# Variants of a minibinder against Ferredoxin-1

Target, Ferredoxin-1: MTFFSVQLITPQGPAKFDCPDDEYILDAAEQAGIDMSYSCRAGACSSCVGRLIEGTLDQTDQSFLDEEQIKDRYVLLCVAYATSDLIVKTDCEEELW

Starting binder, 86 residues: SNERNIMLFFRMKSGLTVKIIAHRIGDKVRITIFFDGNEYVIVRNNFTKDDKEFRKVLDIIKAKMTEEEREKFDKKVENMLDALLQ

This is the structural model for those sequences.
Amino acid sequence: MTFFSVQLITPQGPAKFDCPDDEYILDAAEQAGIDMSYSCRAGACSSCVGRLIEGTLDQTDQSFLDEEQIKDRYVLLCVAYATSDLIVKTDCEEELW
Amino acid sequence: SNERNIMLFFRMKSGLTVKIIAHRIGDKVRITIFFDGNEYVIVRNNFTKDDKEFRKVLDIIKAKMTEEEREKFDKKVENMLDALLQ
């Protein structure tokens, strides 16, 4: 089990946590005490949309974002794994409109 | 049987960016690289890390990097390839 350093750029400021390579990024952030509860409440996975700023990640499990959104670096954090140290902007759902 | 969808993004101090979107289904791999206004597409059955065309494209990209950036980028690429080929 490998841990990666994940930096989140959130509307409330930067936050950092260690993310295991076998947990979804959003789940690991919540376990680290970062307030993510309003982003994915009630299975609204579109509210967990972020944008990759630096690094590599696996989002094989996502099924909401289309090909153009993926090319524009959008990520569903609720079903994405870190595969390196990451910098990710959170709360990007409104950018998809 | 296995599917992987990996994304890599890297930004240089110059402001140039690299985006790699890598998709594997079974033995088939498609890697799309966006750099400096160009798009490179590599499709292989049984892709390996030492693929000559892939490494040539990386060399084009790394020619625009500092030595420090190359080291960081090489590590990110290795991480991406490990995840893709797992």
């Amino acid at each position: 089990m490998t841990f990666f350093s994940v930096q989140l750029i959130t509307p409330q400021g930067p936050a950092k946590f260690d993310c295991p390579d076998d947990e979804y990024i959003l789940d690991a952030a919540e376990q680290a005490g970062i307030d993510m509860s309003y982003s994915c409440r009630a299975g609204a996975c579109s509210s967990c949309v972020g944008r990759l700023i630096e690094g590599t990640l696996d989002q094989t499990d996502q099924s909401f974002l289309d090909e153009e959104q993926i090319k524009d670096r959008y990520v569903l954090l609720c079903v994405a794994y870190a595969t390196s140290d990451l910098i990710v902007k959170t709360d990007c759902e409104e950018e998809l409109w | 049987s296995n599917e992987r969808n990996i994304m890599l993004f890297f930004r240089m101090k110059s402001g140039l960016t690299v985006k790699i979107i890598a998709h594997r289904i079974g033995d088939k791999v498609r890697i799309t690289i966006f750099f400096d206004g160009n798009e490179y597409v590599i499709v292989r059955n049984n892709f390996t890390k030492d693929d000559k065309e892939f490494r040539k494209v990386l060399d084009i990209i790394k020619a625009k990097m500092t030595e420090e950036e190359r080291e960081k980028f090489d590590k990110k690429v290795e991480n991406m390839l490990d995840a893709l080929l797992q």

The site centred on target residues G55 to Q59, which paired backbone to backbone with the binder's first strand. Beside this stretch, target L52, I53, I70, K71 and R73 offered a surface for side chains from the binder's sheet, while the binder's second helix lay against target G55, T56, T83 and S84. All structures and changes in binding described here were computed, not measured.

## 1. L8→Y + F34→E

Introducing L8→Y + F34→E into the starting binder sharply lowered its predicted affinity. On the first strand, tyrosine kept leucine's contact with target T56 and added G55, but on the third, glutamate gave up most of phenylalanine's packing against target K71. A new salt bridge from binder K76 to target E54 evidently did not compensate. Either edit could have caused the loss.

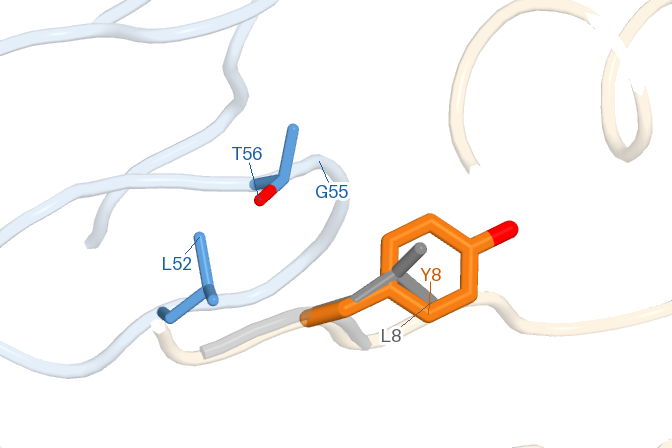
L8→Y beside target L52, G55 and T56, with the old side chain gray, the new one orange and target residues blue. In every panel, a dashed line is a polar contact in that particular model; the description keeps to bonds found in a majority of the models.

## 2. L8→A

With L8→A alone, the binder was predicted to bind far worse than the start, which remained the running best. Leucine had rested against target T56, and the alanine variant could not be placed reliably. A methyl group was probably too small to supply the packing needed beside the paired strands.

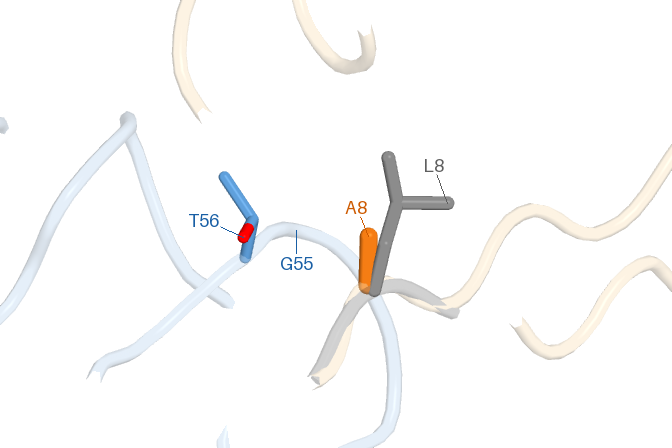
L8→A, laid onto the earlier design's pose, near target G55 and T56.

## 3. E3→K + I6→M

The E3→K + I6→M edits boosted predicted affinity, and this variant became the running best. On the first strand, lysine lay against target T60 as glutamate had, while methionine kept isoleucine's contact with target D58 and also reached T83. Binder M7 gained target I70, and binder N79 left target S84. Methionine's reach may have helped, as may removing a negative charge near an acidic target, but the edits were not separated.

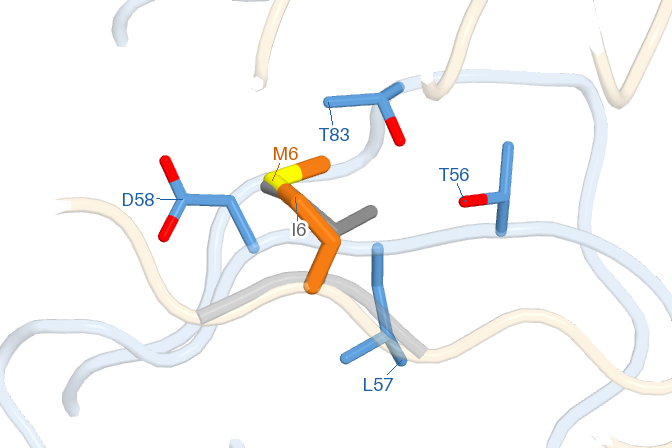
I6→M with target T56, L57, D58 and T83.

## 4. K3→L + N5→Y

K3→L + N5→Y yielded a binder expected to grip far less firmly than the running best. Both positions still touched target T60, and tyrosine preserved the backbone hydrogen bonds to target Q59 and T60. It also reached target I70, which binder M7 and I21 both lost, although M7 picked up target L57. The ring may have displaced better packing, but a cost from losing the lysine could not be excluded.

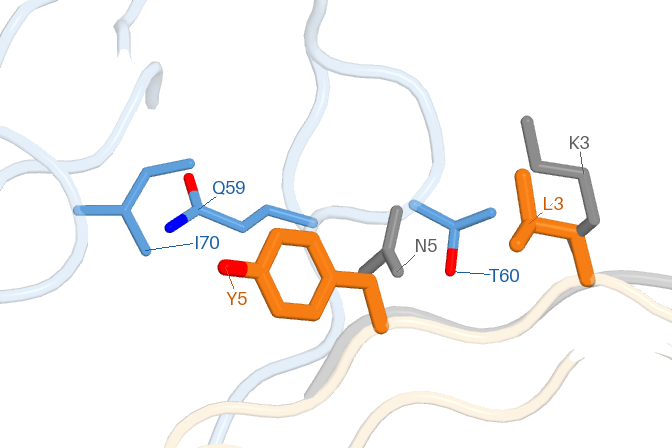
K3→L + N5→Y with target Q59, T60 and I70.

## 5. M7→F

Introducing M7→F left modelled affinity about the same, so methionine stayed. The ring retained the packing against target L52 and R73, and the backbone bonds to target T56 and L57 held. Target I70 lost contact with both this position and binder I21, suggesting that its loss alone did not explain round 4.

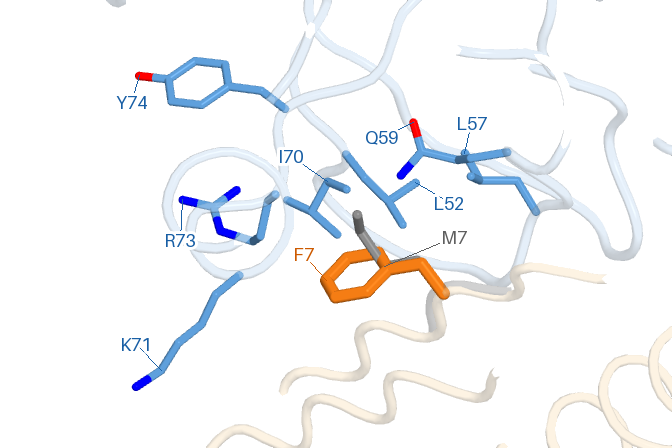
M7→F among target L52, L57, I70 and R73.

## 6. M6→E

Once M6→E was made, predicted binding was far worse. Methionine had spanned target D58 and T83, whereas the variant had no dependable bound arrangement. The likely reason was repulsion between the new carboxylate and target D58, compounded by the loss of a nonpolar side chain.

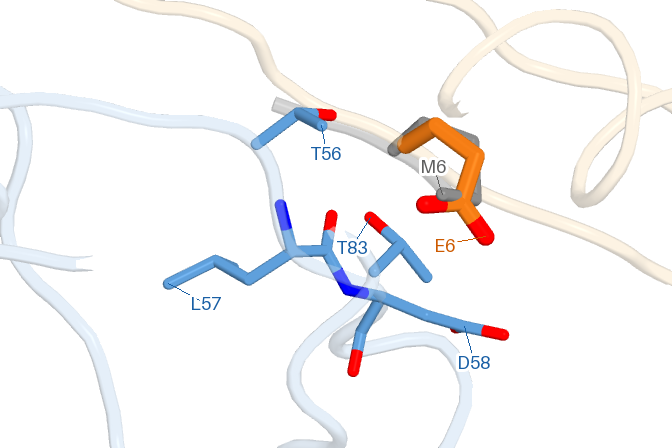
M6→E, superimposed on the earlier design's pose, near target D58 and T83.

## 7. K3→G + M80→G

The K3→G + M80→G edits largely spared predicted affinity but were not kept. The glycines only grazed target T60 and T56, where the strand's lysine and the second helix's methionine had respectively packed. Binder N5 also lost its backbone bond to target Q59, and binder M6 came away from target D58 and T83. The contacts did not explain why so much could be shed so cheaply.

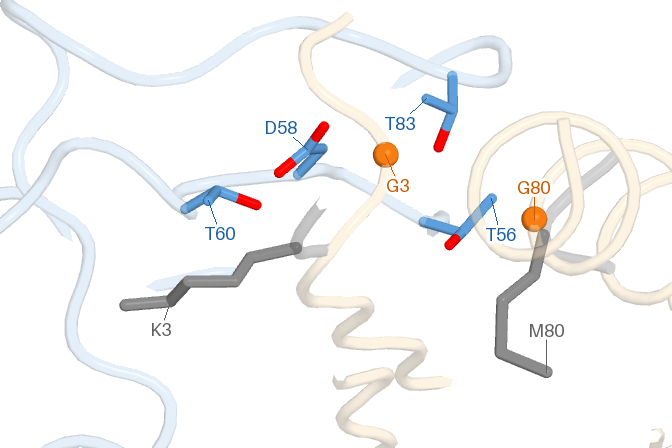
K3→G + M80→G with target T56, D58, T60 and T83.

## 8. L8→H + F10→K

L8→H + F10→K gave a much weaker computed grip than the running best. Leucine had packed against target T56, while phenylalanine had only brushed target E54. With both first-strand residues made polar, no convincing complex emerged. Round 2 made the missing leucine a plausible cause, without clearing the lysine.

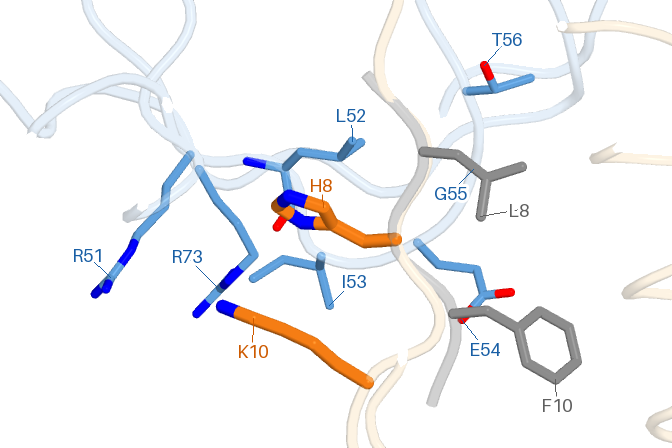
L8→H + F10→K, laid onto the earlier design's pose, alongside target R51 to T56 and R73.

## 9. I21→R

Putting I21→R into the second strand greatly lowered predicted affinity. Isoleucine had sat against I70 and K71 on a target helix, and the variant's position on the target was uncertain. Arginine probably fitted poorly because it replaced compact hydrophobic packing with a long, positive side chain beside target K71.

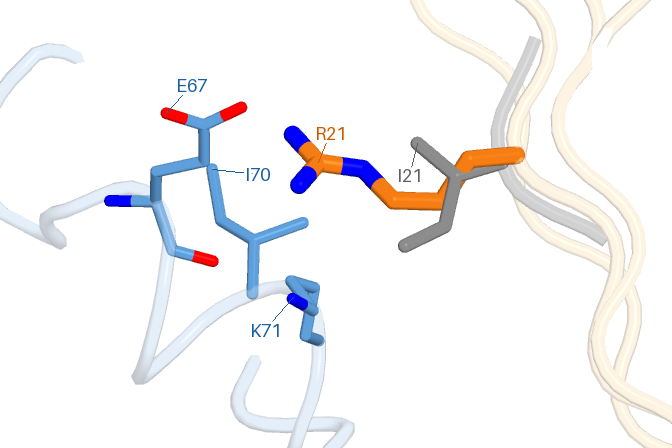
I21→R, overlaid on the earlier design's pose, facing target E67, I70 and K71.

## 10. I25→D

With I25→D, the binder was predicted to bind better, and the edit joined the running best. Neither isoleucine nor aspartate made a persistent target contact from this second-strand position. The effect may have been indirect, but the interface offered no explanation.

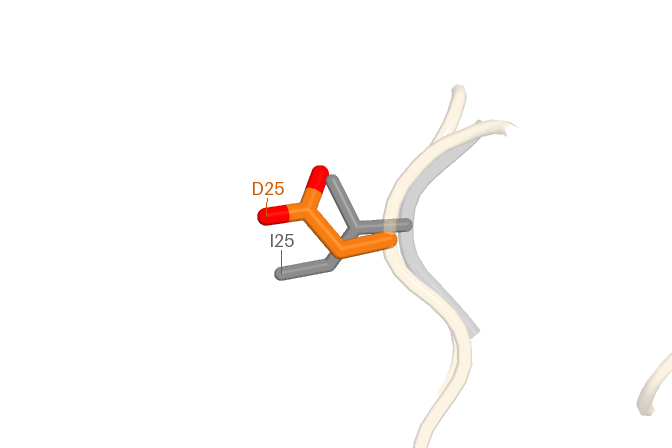
I25→D, with no target residue close enough to be drawn.

## 11. F9→Y

The F9→Y edit left computed affinity essentially unchanged and was not carried forward. Both rings lay against target L52, I53 and R73, with the first-strand backbone bonded to target G55. The shared aromatic ring seemed to do the work, with no evident benefit from the hydroxyl.

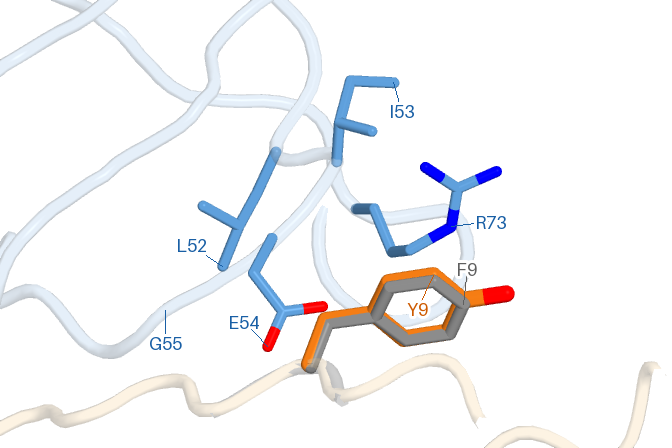
F9→Y with target L52, I53, G55 and R73.

## 12. N5→S

N5→S yielded a binder expected to hold about as firmly as the running best, which stayed as it was. Serine kept the backbone bonds to target Q59 and T60 but lost asparagine's packing against T60, and binder M7 slipped off target I70. Position 5 appeared to contribute mainly through its backbone.

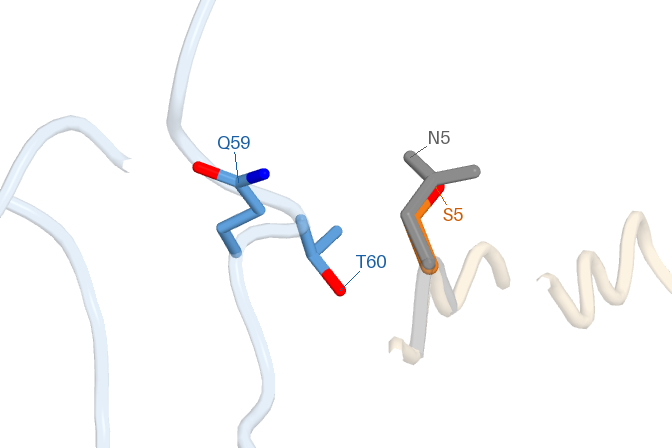
N5→S beside target Q59 and T60.

## 13. R11→L

Introducing R11→L kept predicted affinity roughly level, and arginine was retained. This first-strand residue had made a backbone hydrogen bond to target E54, which leucine scarcely contacted. That bond apparently contributed little.

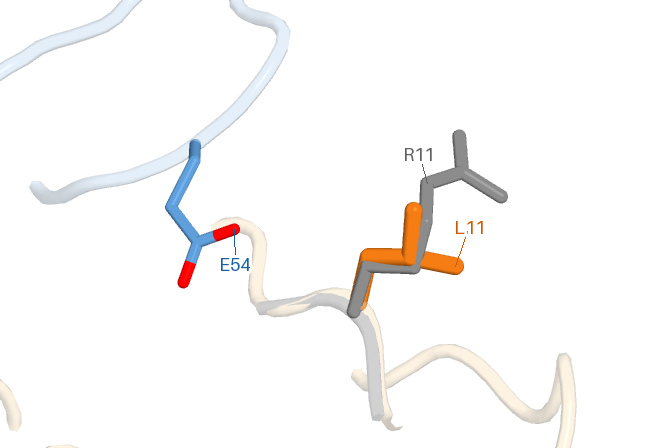
R11→L near target E54.

## 14. K76→L

When K76→L was made, modelled binding improved, giving a new running best. Leucine on the second helix packed against target G55, as lysine had. Meanwhile, target E54 lost its hydrogen bond with binder R11 and formed a salt bridge with binder K72. A nonpolar side chain may have covered the glycine better, and the new charge pair may also have helped.

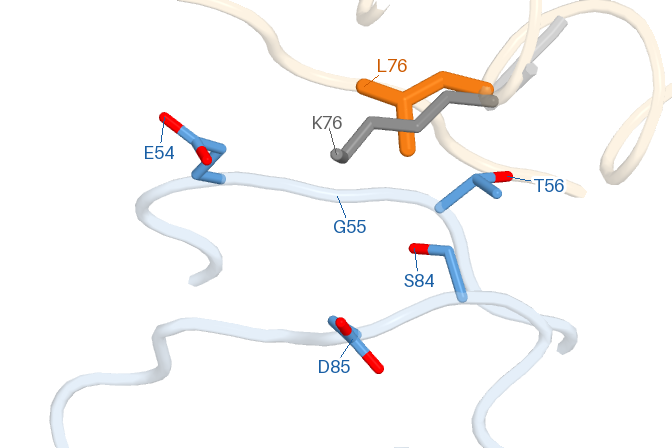
K76→L with target E54, G55, T56, S84 and D85.

## 15. M7→L + F9→W

The M7→L + F9→W edits compromised predicted affinity. Leucine kept methionine's backbone bonds and its contacts with target L52 and R73, but missed target I70. Tryptophan retained phenylalanine's contacts and added a hydrogen bond to the backbone of target I53. Leucine's shorter reach or the indole's bulk could have outweighed that bond.

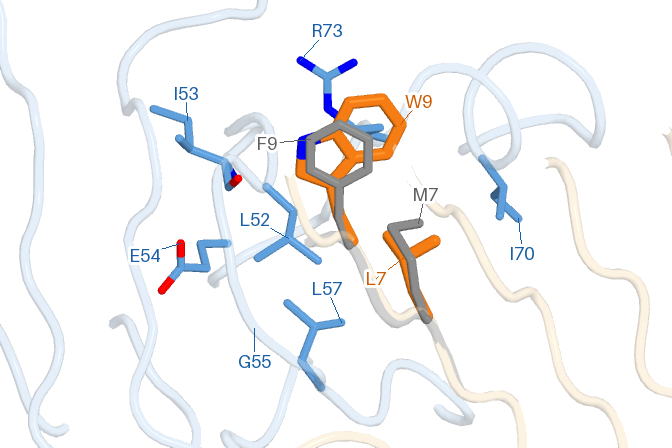
M7→L + F9→W among target L52, I53, I70 and R73.

## 16. L8→H + R30→H

L8→H + R30→H produced a binder predicted to grip less firmly than the running best. At position 8, packing against target T56 gave way to glancing contacts with target L52, G55 and T56. On the third strand, position 30 lost only a marginal contact with target E67. Removing the leucine was therefore the likelier cause, though it was not isolated here.

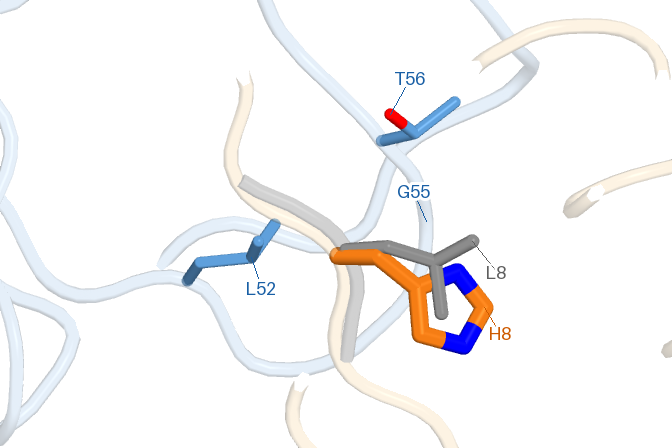
L8→H beside target L52, G55 and T56.

## 17. K19→H + N79→D

Introducing K19→H + N79→D made little difference to predicted affinity, and neither was kept. On the second strand, histidine preserved lysine's packing against target K71 and the bond to its backbone, and added target R73. On the second helix, aspartate lost asparagine's bond to the backbone of target T83. Target E54 traded its salt bridge with binder K72 for contact with binder F10. Gains and losses may have cancelled.

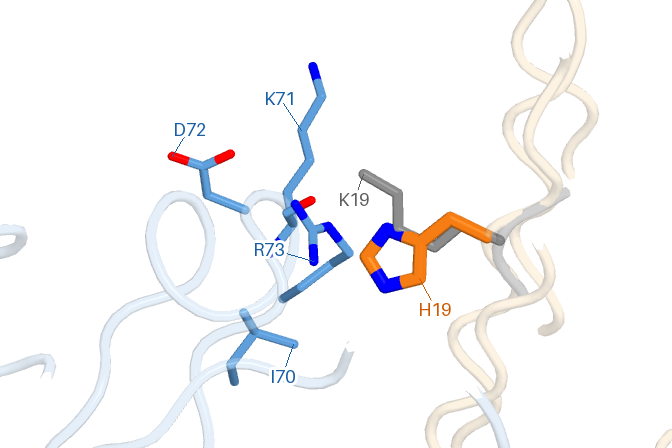
K19→H with target I70, K71, D72 and R73.

## 18. K3→H + F9→W

With K3→H + F9→W, the binder was expected to bind worse than the running best. Histidine settled against target T60, which lysine by now only skimmed. Tryptophan again kept phenylalanine's contacts and bonded to the backbone of target I53. The contacts showed no obvious defect, but a second decline with tryptophan cast suspicion on the larger ring, although it was never tested alone.

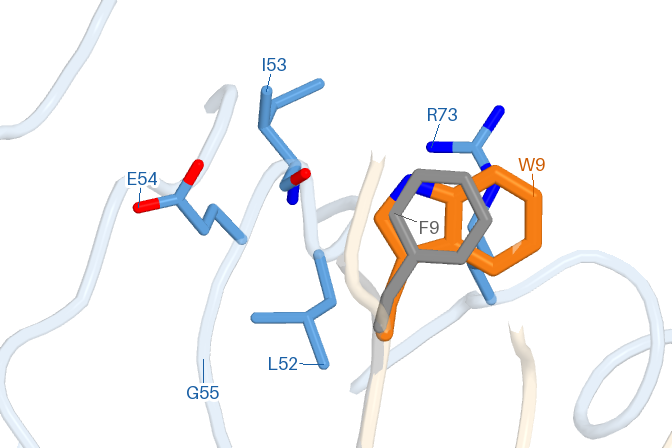
F9→W with target L52, I53, G55 and R73.

## The best design and what the target wants

The best design came from round 14 and carried E3→K + I6→M + I25→D + K76→L. It ranked far above the start in predicted binding, with a confidently modelled interface.

Final sequence: SNKRNMMLFFRMKSGLTVKIIAHRDGDKVRITIFFDGNEYVIVRNNFTKDDKEFRKVLDIIKAKMTEEEREKFDKLVENMLDALLQ

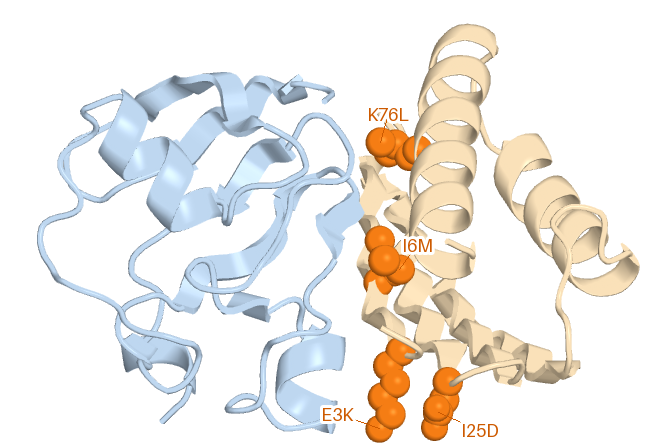
The whole final complex, with the target pale blue, the binder pale orange and side chains that differ from the start as orange spheres.

The predictions favored a binder strand paired through positions 5, 7 and 9 with the backbone of target Q59, L57 and G55, supported by hydrophobic side chains. On the binder, that meant methionine at 6, methionine or phenylalanine at 7, leucine at 8, and phenylalanine or tyrosine at 9, while asparagine or serine sufficed at 5. Around that strand, they favored isoleucine at 21 against target I70 and K71, leucine at 76 over target G55 and, for unclear reasons, aspartate at 25.

The clearest things to avoid in the binder, by these predictions, were an acid at 6 beside target D58, a very small residue at 8, and arginine at 21. Tyrosine at 5, histidine or tyrosine at 8, tryptophan at 9 and glutamate at 34 were also suspect, though seen only in paired edits. Nonpolar packing of the right size beside the paired strands appeared to matter more than simply adding contacts.